# Designing a minibinder for an SMI1/KNR4 family protein

The target is an SMI1/KNR4 family protein from Streptomycetaceae.

Target sequence: MSEPREDTGRPVRLLGFWGTPENRTLPDPAGLVDAAWEESERHWVSDYLDHGQVAGFSMGVSRCRLCACVNGSRDLTDGYYLWPEGLGHYVLDHGVRLPAEFVEHIGHRLQALEDLARDSSWWPRNAART

Starting binder: GSDYRERIRRLRRRLAERAPEMSPAEVARAQRAIDRLGEQLGDNPAYAAQYEFDPSLAEEHFRYLEEQLR

All structures and binding effects here are computational predictions, with no experimental measurements behind them.

## 1. Q50M+E52L

Is it true that Q50M+E52L binds more poorly than the starting binder? Yes, predicted binding is far weaker, so the starting binder remains the working design.

Binder Q50, in helix 3, rests against target F17 and P84 and hydrogen-bonds to S62. The binder's loop residue E52 pairs backbone to backbone with target V61. The variant cannot be placed reliably. Losing glutamine's polar tip may matter, but neither replacement is tested alone.

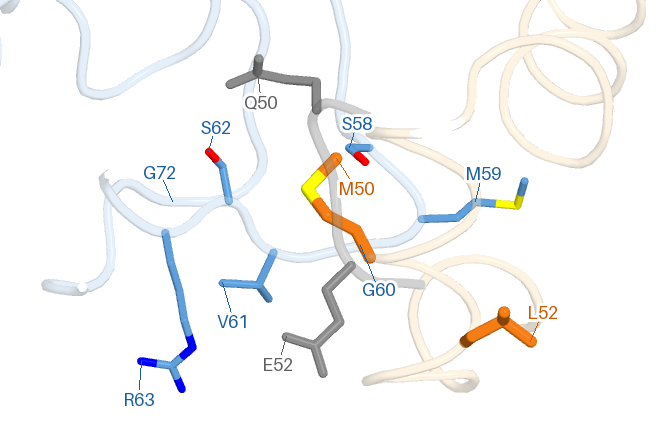
Q50M+E52L is overlaid on the earlier pose near target V61 and S62, with old side chains gray, new ones orange and target residues blue. Only one of the repeated predictions is pictured each time, with dashes for its possible hydrogen bonds; the description keeps to bonds found in a majority of the models.

## 2. S2A

Does S2A leave binding increased, decreased or unchanged? It is predicted to be about unchanged.

Neither side chain makes lasting contact with the target from this binder loop, which may explain why the hydroxyl is dispensable. S2 stays.

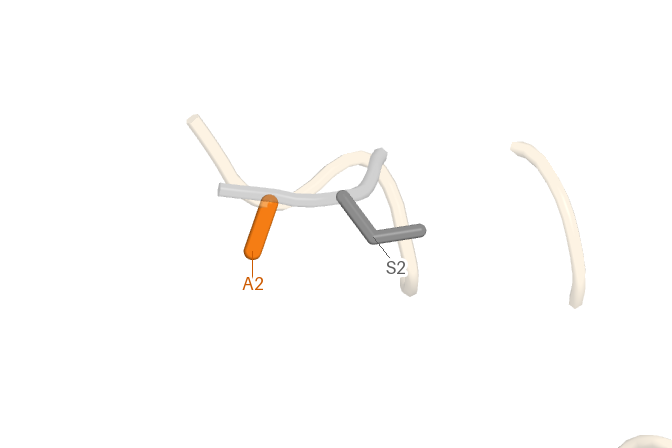
S2A is shown with no target residue near enough to draw.

## 3. D54S+H61F

With D54S+H61F, would the binder hold the target more firmly? No, its modelled hold is weaker, and both replacements are dropped.

Binder D54, in a loop, forms a backbone hydrogen bond with target M59. Binder H61, in helix 4, touches target F57 and M59 and bonds to the backbone of F57 and S58. Phenylalanine's ring cannot make those bonds, a possible cause, though the variant's position is uncertain and two residues change together.

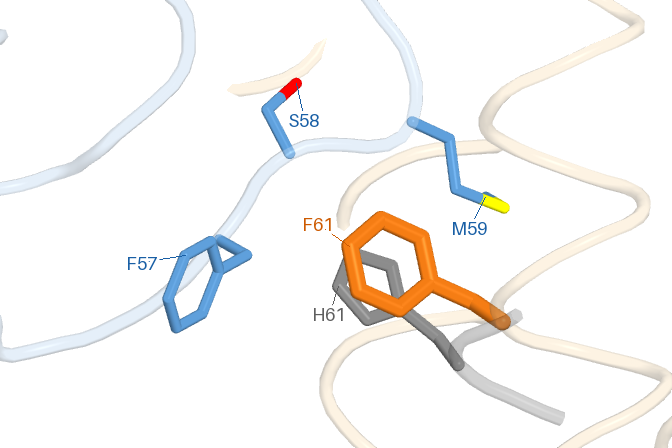
H61F is shown beside target F57, S58 and M59.

## 4. F53L

How would F53L change engagement with the target? It greatly weakens predicted engagement, so F53 stays.

Binder F53 lies against target M59 from the loop between helices 3 and 4. With leucine, no dependable binding arrangement emerges. Aromatic rings pair well with methionine's sulfur, so a smaller aliphatic group may be a poor substitute.

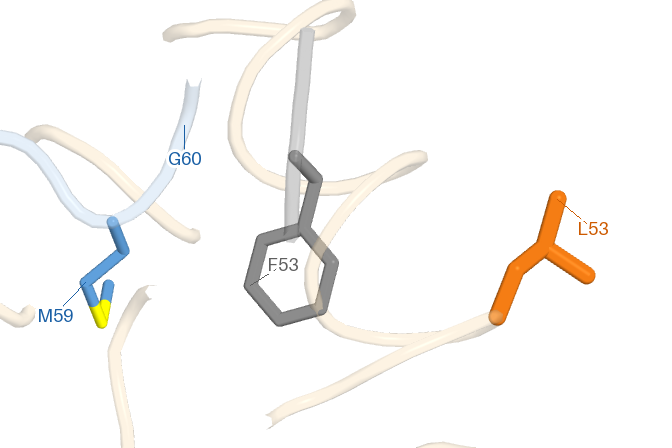
F53L is overlaid on the earlier pose near target M59 and G60.

## 5. A58L

How does A58L fare against the working design? It fares worse in the prediction and is set aside.

Binder A58, in helix 4, also touches target M59. Leucine may be too bulky here, although the variant's placement is too uncertain to show a clash.

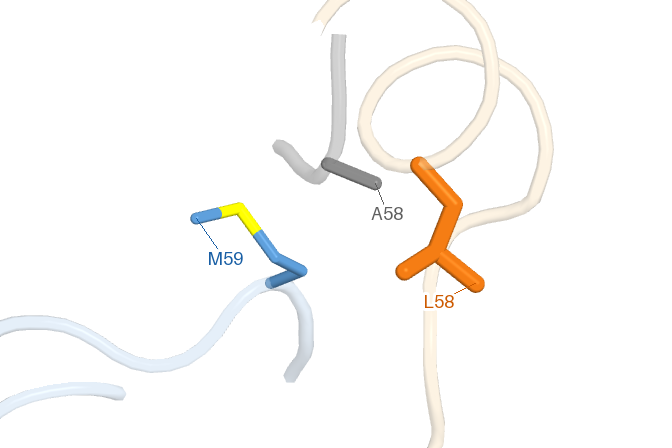
A58L is shown beside target M59.

## 6. D54H

A colleague expects D54H to bind more poorly; does it? No, computed binding is comparable, and D54 stays.

Both residues make the same backbone hydrogen bond with target M59. Because that bond uses no side-chain atoms, it can plausibly survive the exchange of an acid for a ring.

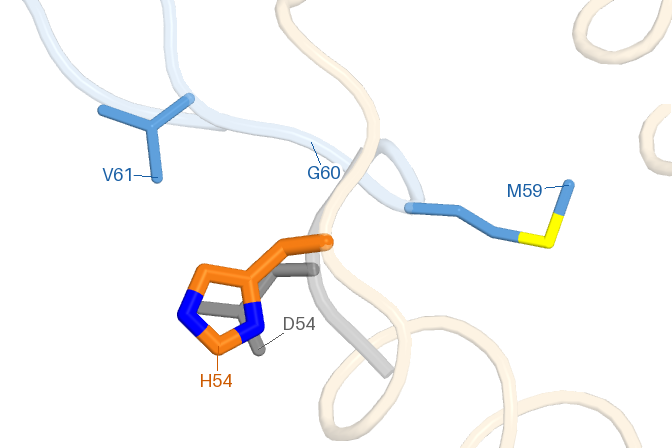
D54H is shown with target M59, G60 and V61.

## 7. Q50H

Is binding increased, decreased or unchanged by Q50H? Predicted binding is increased, and this variant becomes the working design.

Histidine keeps glutamine's contacts with target F17, P84 and S62, while also lying against W18 and hydrogen-bonding to its backbone. A polar ring seems to suit a site offering both aromatic surfaces and hydrogen-bond partners. Elsewhere, binder A46 gains contact with target F17 and L26, and binder A49 with target N23, while binder H61 loses its bond to target S58.

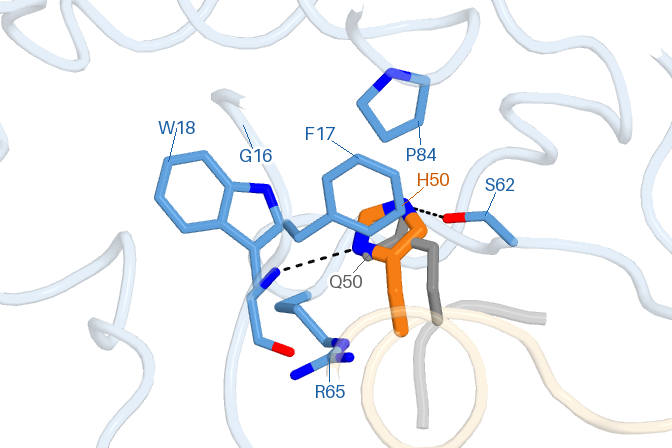
Q50H is shown among target F17, W18, S62 and P84.

## 8. Y51E

Would Y51E give the binder a firmer hold? No, the expected hold is far weaker, so Y51 stays.

From its loop, binder Y51 nestles against target S58, G60, V61, S62 and S73, and hydrogen-bonds to D75 and the R74 backbone. The variant has no convincing docked position. Glutamate probably sacrifices the ring's packing while bringing negative charge near the target's acidic D75.

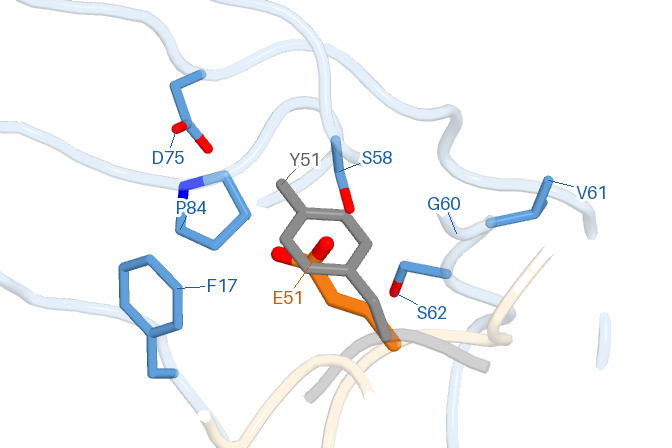
Y51E is overlaid on the earlier pose near target S58, V61, S62 and D75.

## 9. F53Q

What would F53Q do to engagement with the target? It sharply weakens modelled engagement and is discarded.

The ring that meets target M59 gives way to a polar amide, and the complex becomes uncertain. As with leucine, losing the aromatic face is a likely cause.

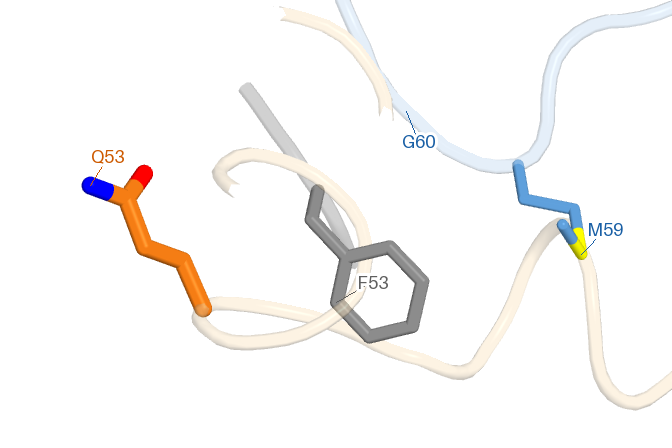
F53Q is overlaid on the earlier pose beside target M59 and G60.

## 10. L37M+A46L

How does L37M+A46L compare with the working design? It is predicted to fare better, and both replacements are carried forward.

Binder position 37, in helix 2, touches target M59 before and after. In helix 3, binder L46 keeps alanine's contacts with target F17 and L26 and also reaches L14. Binder A49 picks up target L26, while binder F62 loses target M59. Fuller coverage of the hydrophobic patch by leucine could explain the gain, but the two contributions cannot be separated.

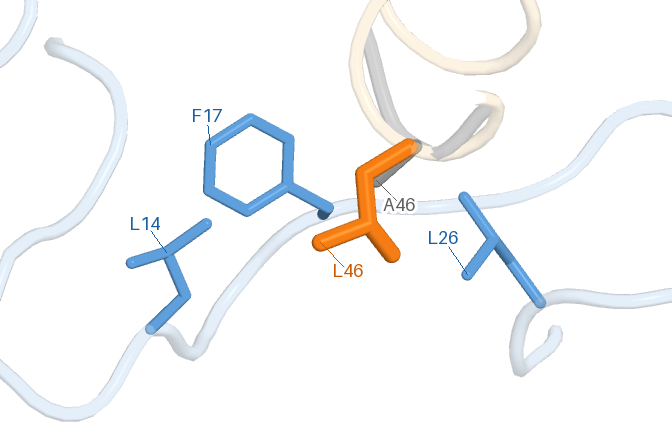
A46L is shown with target L14, F17 and L26.

## 11. A58L

Is it true that A58L binds more poorly than the present working design? Yes, predicted binding is far weaker, and A58 stays.

Leucine still touches target M59, but binder L41 loses that contact, and binder Y51 and L57 both lose target G60. The extra bulk appears to disturb the surrounding fit, consistent with the earlier A58L result.

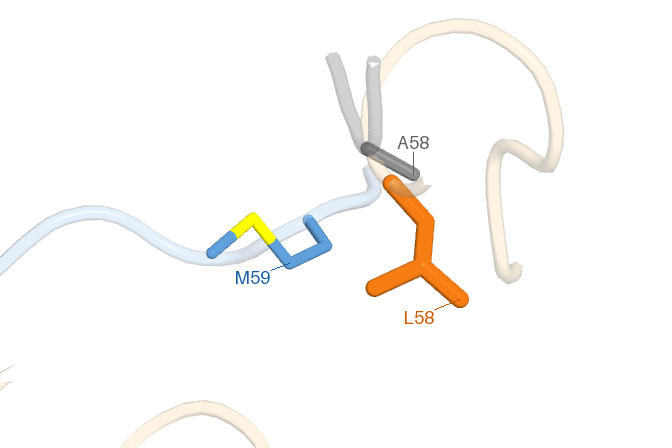
A58L is shown next to target M59.

## 12. L41A

Does L41A increase binding, decrease it or leave it unchanged? It decreases computed binding, so L41 stays.

Binder L41 presses against target M59 from helix 2, whereas alanine only grazes it. This position seems to need the longer hydrophobic reach.

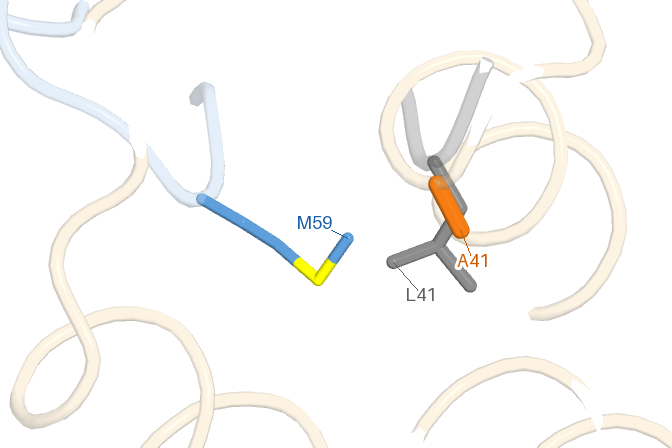
L41A is shown beside target M59.

## 13. F53N

Would a binder carrying F53N hold on more firmly? No, it is predicted to hold far less firmly and is dropped.

Short, polar asparagine offers little to replace the ring against target M59, which may be why no trustworthy pose emerges.

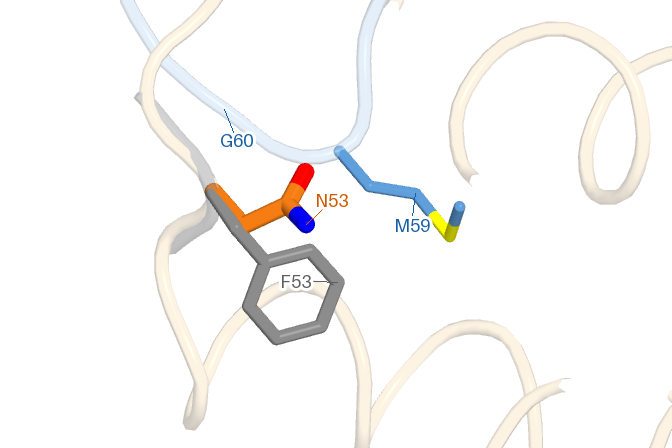
F53N is shown with target M59 and G60.

## 14. F53M

How would F53M alter engagement? It greatly weakens expected engagement, so F53 stays.

Methionine is sizeable and hydrophobic, yet this variant also cannot be positioned with confidence. Together with leucine, glutamine and asparagine, it suggests that packing against target M59 here depends on a flat, rigid ring.

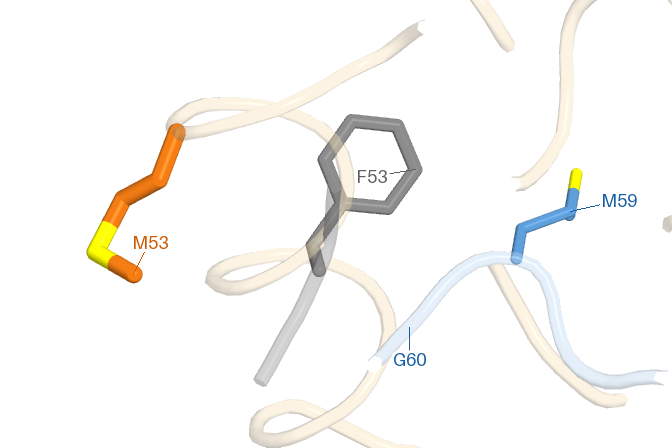
F53M is overlaid on the earlier pose near target M59 and G60.

## 15. Q40E

How does Q40E fare beside the working design? It fares better in the prediction and is kept.

Binder Q40, in helix 2, touches target S58 and M59 and hydrogen-bonds to the backbone of F57 and M59. Glutamate trades the F57 bond for one to S58. Binder R36 also gains a salt bridge with target D75, while packing is lost between binder Y47 and target D75, and between binder A49 and target L26. The new polar interactions may outweigh those losses.

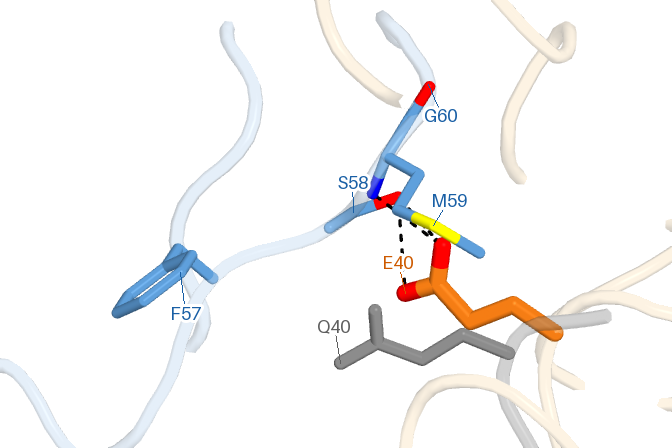
Q40E is shown with target F57, S58, M59 and G60.

## 16. P45S

A colleague suspects that P45S binds more poorly; does it? No, predicted binding is stronger, and the replacement is kept.

Binder P45, in the loop before helix 3, only brushes target N23, and serine makes no persistent contact. The contacts do not explain this gain.

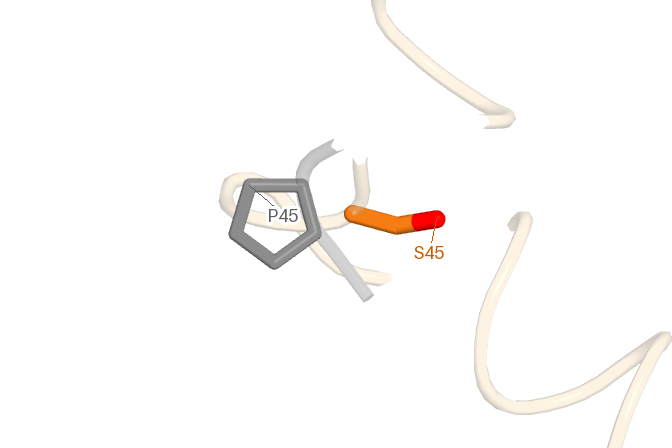
P45S is shown with no target residue close enough to draw.

## The resulting design

The best design carries L37M+Q40E+P45S+A46L+Q50H. It has a confidently modelled interface and is predicted to bind far better than the starting binder.

Final sequence: GSDYRERIRRLRRRLAERAPEMSPAEVARAQRAIDRMGEELGDNSLYAAHYEFDPSLAEEHFRYLEEQLR

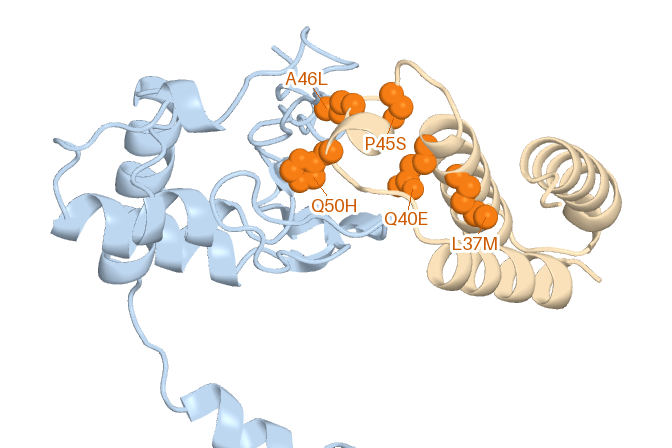
The whole final complex is shown with the target pale blue, the binder pale orange and the changed side chains as orange spheres.

## What this target wants from a binder

The predictions favor a closely fitted pocket around target M59, with aromatic F53, long hydrophobic L41 and small A58 on the binder. Binder M37, L57 and H61 complete the lining. Binder positions 52 and 54 bond to target V61 and M59 through the backbone, and 54 tolerates histidine.

They also favor hydrogen-bonding rings: binder H50 near target F17, W18 and S62, and binder Y51 reaching target D75. Acidic binder E40 suits target S58. Binder L46 covers target L14, F17 and L26, though its benefit is seen only together with L37M, and serine is preferred to proline at binder position 45 for no evident reason.

In the binder, the predictions argue against giving up the ring at 53, putting an acid at 51, enlarging 58 or shortening 41, and against the pairs Q50M+E52L and D54S+H61F.